Q: The target is a ParA family protein from Enterococcus: MVAKKYVIGNFKGGVGKSTCAQMLGFESAVNEGKRTLIIDLDMQGNTSDVMNLTHMNFTNEEGGGEGEPIVYENTVTDVLINNLPPKEAVYKVINNLYILPADMSFEMYDDWIKGQYNDSLSQFKYMKEKLEPLFDEFDVIYLDVPPSISVYSKSAMYIADWAIVVLQTQVKSMRNAMQYLEYMDFFVKEFDT

The starting nanobody, numbered sequentially along its chain, is: QVQLVESGGGLVQAGGSLRLSCAVSGRPLSYFSSGWFRQAPGKEREFVATISSVGDRTLYADSVKGRFTISRDTAKNMVFLQMNSLKIEDTALYYCAVSLTRNTKLFAQGQYVNYWGQGTQVTVSS

Computed backbone of the complex, before any changes:
């Protein structure tokens, strides 16, 4: 069985993307009982940090103190640039909820992948192929991307089955969401995904 | 575009000290675990020391533990190796290396090193 894959996106930061990723991941894992993976593709690593806080809060035993933090020894950078098997960068957050974390080293991926392949489609296929061993291991995968149109977000759009567009109740946010949907329509037609 | 330039090698008597420096350019040093490998004539290149990209962990080869200290200056984008109580067996070409992994054990394996310096010669005489 292949995981249902979702990209979580918007053109603008600060719209609650990391909070949305946490809430969707928690809902899928806890309330729906699905094996759920969040793949953090944002070099700022905010969702990875939030997942660590979630781990600490939910693994607290006997009252009193916080649980121990996860030590992210391996990140998505290791998987994509250094050919680490992707399962070795997956960490359990809580029952049914897992994270493949990111950090600032992932900034290098843009230049690196463009040095490996001249064309955009090959760049997107590369990320899909490297992450593909995870697709049969989970029921749901959320791809959390930077808030801009980039190789990170485009590769995630290529991989995902569905997109979740994060909105605020402001005129600017509505306009940004419409532009994002227009780009997604172009992307689907351009790359047959 | 990431480049590593070592300096500070030379000739030193056994029991002496040297400090190697590595200037990293092209990207902030905080992106990388950084460290040192060495290769003696006729031998395979071997791990010496590393410091994680976060700076919270170090790892040393058993042969240098207690004698060598790795450090860095992220503001100057430099990595250092302080080598004390030098032995004839420490004679080698010393390479600065960086890796995008924060995992010091993977760094030590050498296959995850993304960028290498040209090397600086350290010669320990009796």
């Amino acid at each position: 069985m292949v995981a249902k894959k979702y990209v979580i996106g918007n053109f603008k930061g600060g719209v609650g993307k990391s909070t949305c990723a946490q809430m969707l991941g928690f809902e899928s894992a806890v309330n729906e009982g699905k094996r759920t993976l969040i793949i953090d593709l944002d070099m700022q690593g905010n969702t990875s940090d939030v997942m660590n806080l979630t781990h600490m809060n939910f693994t607290n035993e006997e009252g009193g103190g916080e649980g121990e933090p996860i030590v992210y020894e391996n990140t998505v950078t290791d998987v994509l640039i250094n050919n680490l098997p992707p399962k070795e960068a997956v960490y359990k957050v809580i029952n049914n909820l897992y994270i493949l974390p990111a950090d600032m080293s992932f900034e290098m991926y843009d230049d690196w992948i463009k040095g490996q392949y001249n064309d955009s489609l090959s760049q997107f296929k590369y990320m899909k192929e490297k992450l593909e061993p995870l697709f049969d291991e989970f029921d749901v995968i959320y791809l959390d991307v930077p808030p801009s149109i980039s190789v990170y977000s485009k590769s995630a759009m290529y991989i995902a089955d569905w997109a979740i567009v994060v909105l605020q109740t402001q005129v600017k946010s509505m306009r940004n969401a419409m532009q994002y949907l227009e780009y997604m329509d172009f992307f689907v037609k351009e790359f047959d995904t | 575009q990431v480049q590593l330039v070592e300096s500070g090698g030379g000739l030193v008597q056994a029991g002496g000290s040297l400090r190697l420096s590595c200037a990293v350019s092209g990207r902030p040093l905080s992106y990388f675990s950084s460290g040192w490998f060495r290769q003696a004539p006729g031998k395979e290149r071997e791990f010496v020391a590393t410091i994680s990209s976060v700076g919270d962990r170090t790892l040393y080869a058993d042969s240098v533990k207690g004698r060598f200290t790795i450090s860095r200056d992220t503001a100057k984008n430099m990595v250092f190796l302080q080598m004390n109580s030098l032995k004839i067996e420490d004679t080698a070409l010393y390479y600065c290396a960086v890796s995008l992994t924060r995992n010091t054990k993977l760094f030590a394996q050498g296959q995850y090193v993304n960028y290498w310096g040209q090397g600086t010669q350290v010669t320990v005489s009796s």

A: All structures and binding effects here are computed predictions, untested by experiment.

Q: What does N to A at position 103, in the binder's CDR3, do?

A: Predicted binding is about the same, so the starting sequence remains the working design. N103 rests against target E73 and hydrogen-bonds to target N74. Alanine keeps only the E73 contact, but binder T101 picks up a bond to N74, which may compensate.

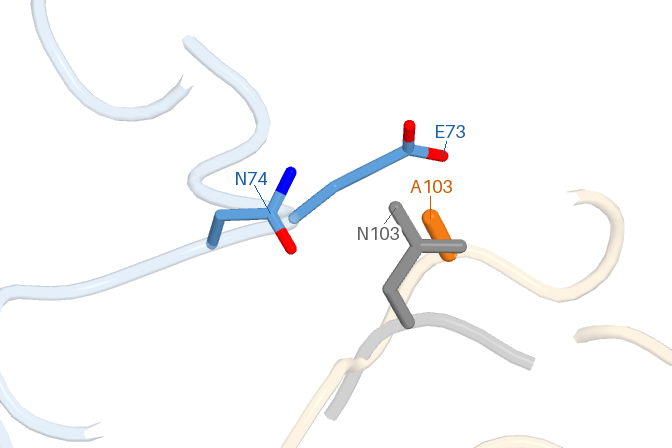
N to A at position 103 near target E73 and N74, with the old side chain gray, the new one orange and target residues blue. In every panel, a dashed line is a polar contact in that particular model; a bond that most other predictions lack is treated as absent in the text.

Q: And Y to K at position 115, also in CDR3?

A: The modelled interaction gets weaker. Y115 lies against target M108, whereas lysine finds no steady partner, and binder Y31 loses its hydrogen bond to target E107. An aromatic ring probably suits the nonpolar methionine better than a flexible, charged chain.

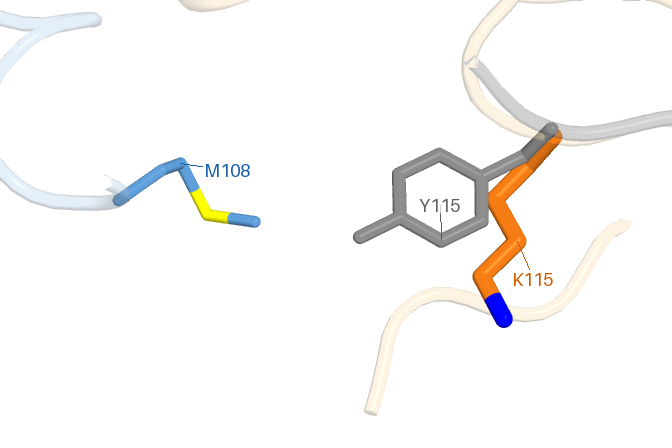
Y to K at position 115, beside target M108.

Q: What about L to F at position 100 with T to L at position 101?

A: This mutant is far less likely to bind, by the model. In the working design's CDR3, L100 sits against target T77, I81, S105 and M108, on helices, while T101 hydrogen-bonds to target D78. Leucine lacks threonine's hydroxyl, which might matter, but the mutant cannot be placed reliably and neither mutation is isolated.

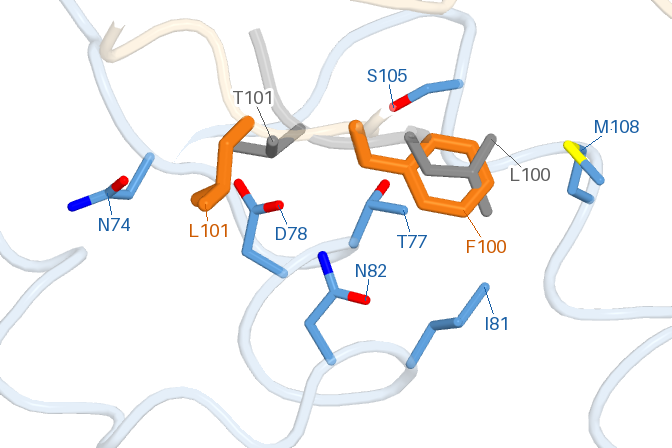
L to F at position 100 and T to L at position 101, with target T77, D78, I81 and M108.

Q: Suppose we combine R to K at position 57 with N to S at position 114?

A: Predicted affinity decreases. R57 in CDR2 forms a salt bridge with target E73, and N114 in CDR3 hydrogen-bonds to target N82. Both replacements are shorter and may reach their partners less well, though the mutant's binding geometry is too uncertain to tell.

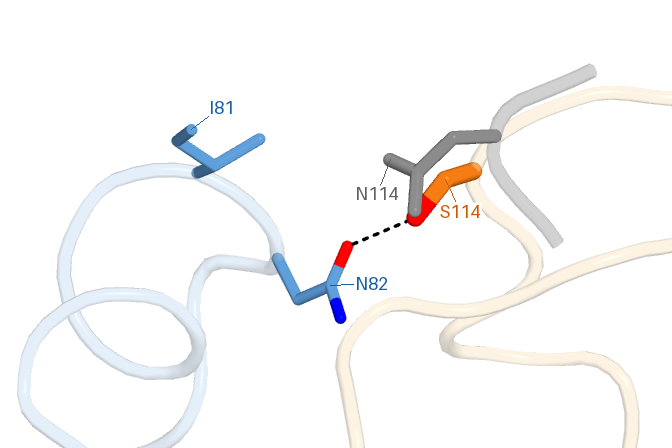
N to S at position 114, near target I81 and N82.

Q: And R to T at position 57 with N to W at position 114?

A: Predicted binding is much weaker. Threonine cannot form the salt bridge to target E73, and tryptophan puts a bulky ring where a small amide meets target N82. Either could be responsible, and there is no dependable structure to show the new contacts.

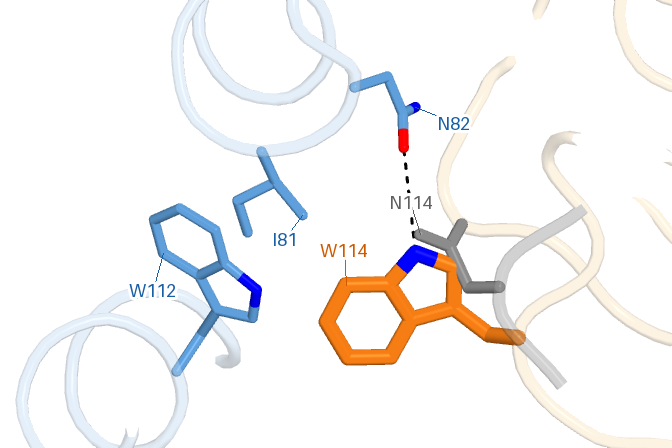
N to W at position 114, with the target's I81, N82 and W112.

Q: How does L to F at position 100 fare alongside R to K at position 102?

A: The modelled interaction gets much stronger, and this becomes the working design. F100 touches the same target residues as leucine, perhaps filling the space more fully. K102 keeps arginine's salt bridge to target D103, while a hydrogen bond to the backbone of target Y72 gives way to a backbone-to-backbone bond with E73.

Elsewhere, binder F32 gains contact with target M108, though hydrogen bonds to target D78 and N74 are lost. The two mutations share the credit, but phenylalanine can evidently fit, casting suspicion on the earlier leucine at 101.

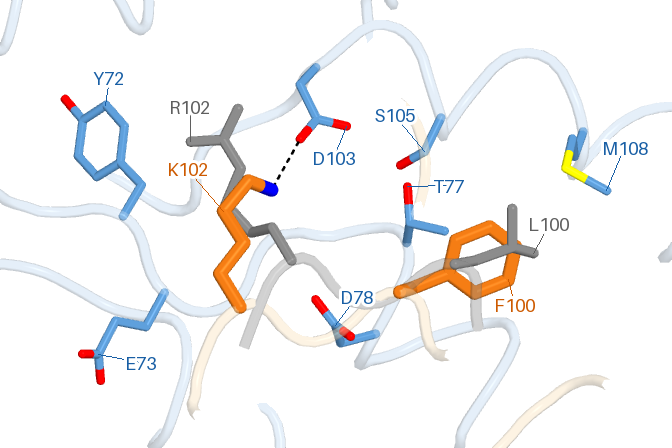
L to F at position 100 and R to K at position 102, with target Y72, E73, T77, D103 and M108.

Q: In CDR1, what follows from R to L at position 27 and F to V at position 32?

A: Predicted affinity decreases sharply. R27 forms salt bridges with target E107 and D111; leucine loses both, retaining only the contact with target M108. The smaller V32 no longer holds against M108, and binder Y115 loses that contact too. Lost charge pairing and poorer coverage of the methionine may both contribute.

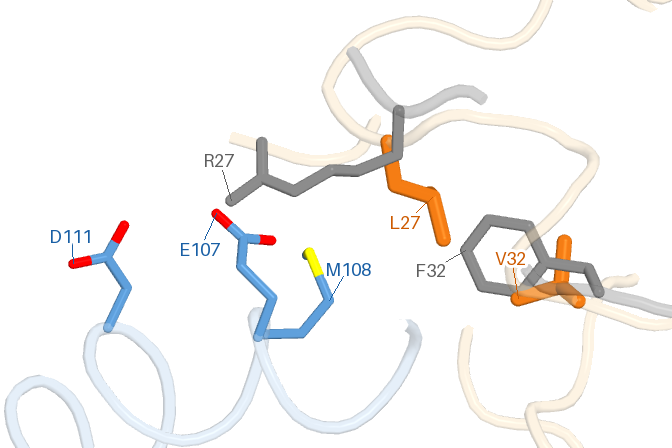
R to L at position 27 and F to V at position 32, with target E107, M108 and D111.

Q: What about F to Y at position 100 with Y to W at position 115?

A: By the model, binding becomes far less likely. Both original rings touch target M108, and F100 also meets T77, I81 and S105. An added hydroxyl or a larger ring may fit poorly there, but no trustworthy arrangement emerges to show it.

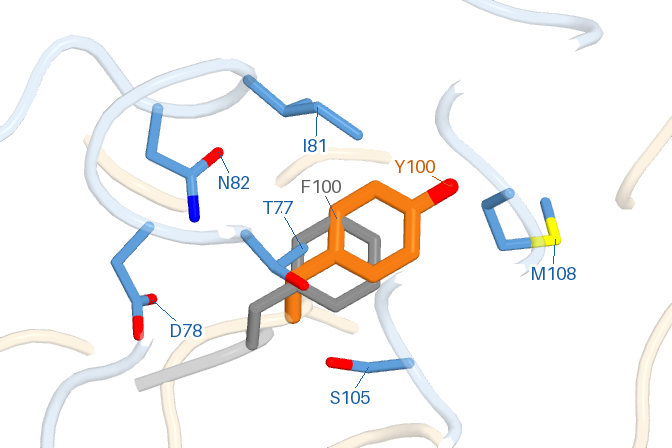
F to Y at position 100, among target T77, I81, S105 and M108.

Q: And Y to H at position 31 alone?

A: The modelled interaction gets much weaker. This CDR1 tyrosine lies across target M104, S105, E107 and M108 and hydrogen-bonds to E107. Histidine's contacts are uncertain, but its smaller, more polar ring probably cannot reproduce that combination of coverage and reach.

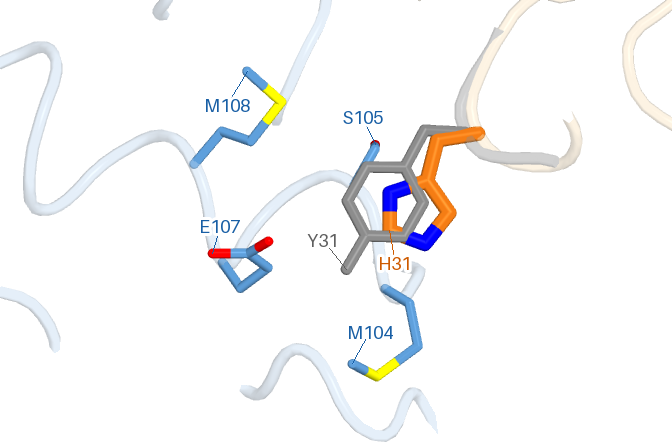
Y to H at position 31, laid onto the earlier design's pose, with target M104, S105, E107 and M108.

Q: What happens with F to L at position 32 and L to I at position 106?

A: Predicted binding is far weaker. Binder F32 leans on target M108, while L106 in CDR3 only grazes target N74 and L84. Both replacements stay hydrophobic, so altered shape, at the interface or within the nanobody, is a possible cause. The model settles on no clear complex.

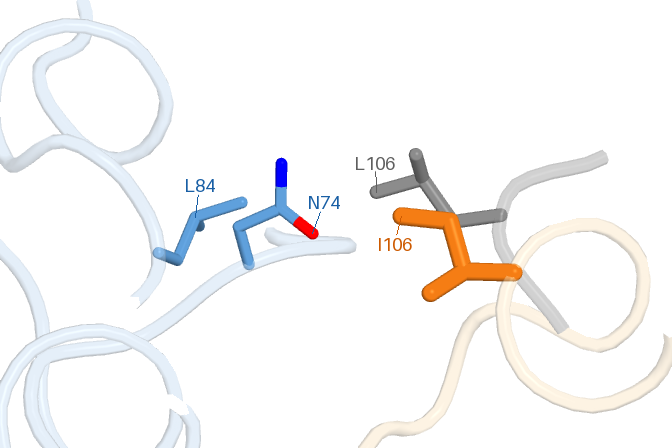
L to I at position 106, near target N74 and L84.

Q: How about N to S at position 103 with T to P at position 104?

A: Predicted affinity increases, and both mutations join the working design. S103 still touches target E73, without asparagine's hydrogen bond to it. T104 has no steady contact, and proline just brushes E73. Binder Y112 also regains contact with target N82. Proline may steady CDR3 by restricting its backbone, but its effect cannot be separated from serine's.

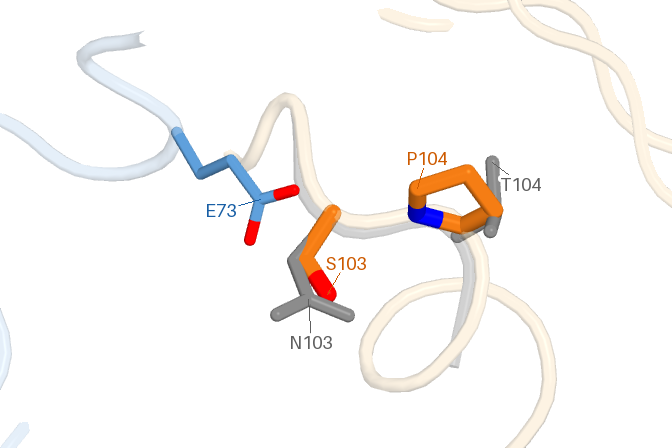
N to S at position 103 and T to P at position 104, beside target E73.

Q: What comes of R to K at position 57 with Y to S at position 112?

A: The mutant is much less likely to bind, by the model, and its placement is unresolved. Y112 in CDR3 rests on target N82 and L84, with a backbone hydrogen bond to N82, and serine would offer far less surface. Lysine keeps the charge but may meet target E73 less well than arginine.

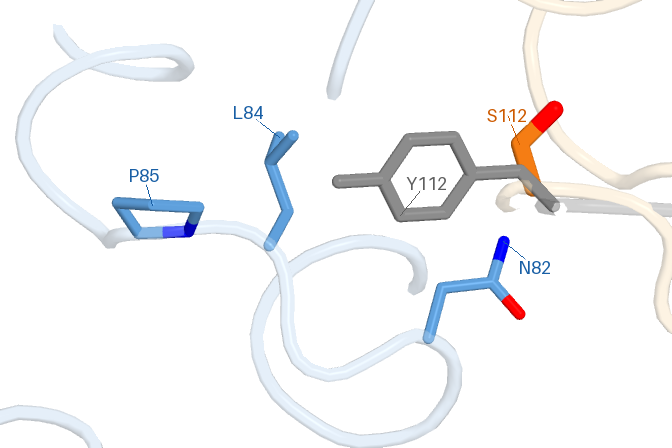
Y to S at position 112, with target N82, L84 and P85.

Q: And Y to W at both positions 31 and 112?

A: There is a large decrease in predicted affinity. Tryptophan lacks the hydroxyl that Y31 can offer target E107, and its bulk may not fit where Y112 meets target N82 and L84. The new contacts cannot be read with confidence, but keeping both sites aromatic appears insufficient.

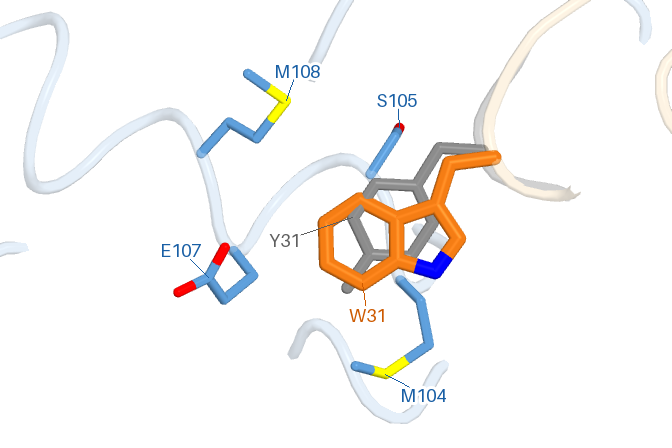
Y to W at position 31, with target M104, S105, E107 and M108.

Q: What about V to S at position 54 with F to L at position 100?

A: Predicted binding is weaker. Position 54 in CDR2 has no steady target contact either way. Leucine keeps target T77 and I81 but loses S105 and M108, and the backbone bond between binder Y112 and target N82 disappears. This suggests phenylalanine spans the patch better, although serine could also contribute.

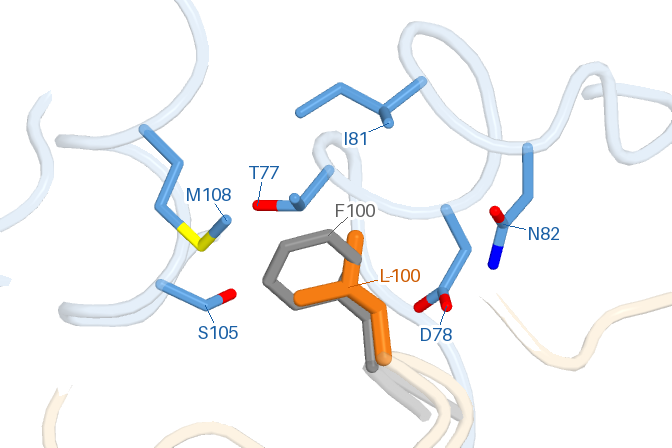
F to L at position 100, among target T77, I81, S105 and M108.

Q: What does K to G at position 102 do?

A: Predicted affinity is essentially unchanged, and the working design keeps lysine. Glycine gives up the salt bridge to target D103 and the packing against E73, yet preserves the backbone bond with E73. The backbone may matter more here than the side chain.

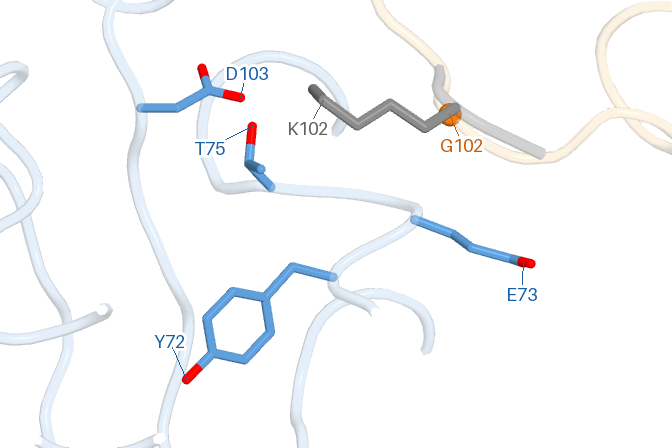
K to G at position 102, with target Y72, E73, T75 and D103.

Q: And D to G at position 56, in CDR2?

A: The modelled interaction gets stronger, so the mutation is kept. Neither residue has a steady target contact, so contacts do not explain the gain. Removing a negative charge may ease the approach to an acidic surface, or glycine may let neighbouring R57 settle against target E73.

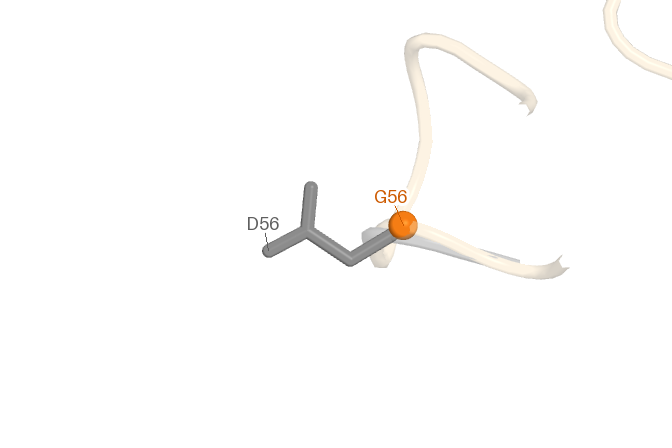
D to G at position 56, with no target residue close enough to be drawn.

Q: Which design comes out best overall?

A: The one carrying G56, F100, K102, S103 and P104, whose predicted binding is far stronger than the starting nanobody's: QVQLVESGGGLVQAGGSLRLSCAVSGRPLSYFSSGWFRQAPGKEREFVATISSVGGRTLYADSVKGRFTISRDTAKNMVFLQMNSLKIEDTALYYCAVSFTKSPKLFAQGQYVNYWGQGTQVTVSS

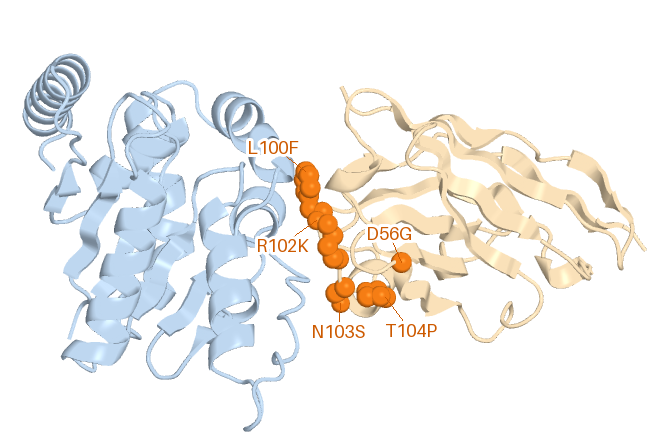
The whole final complex, with the target pale blue, the binder pale orange and side chains that differ from the start as orange spheres.

Q: What does this target want from a binder?

A: The predictions favor aromatic rings around target M108: binder Y31, which also hydrogen-bonds to E107, Y115, and F100, which reaches across to T77 and I81. Single mutations support the two tyrosines; the evidence for F100 comes from paired ones.

Around that core, they favor binder R27 and R57 facing the acidic target E107 and E73, Y112 against target N82 and L84, and polar T101 and N114 bonding to target N74 and N82, though none of these is changed alone. Position 102 seems to need mainly its backbone, while serine and proline together at 103 and 104, and glycine at 56, help with little direct contact.

The predictions argue against removing those arginines, making position 101 hydrophobic, or assuming that one aromatic ring can stand in for another.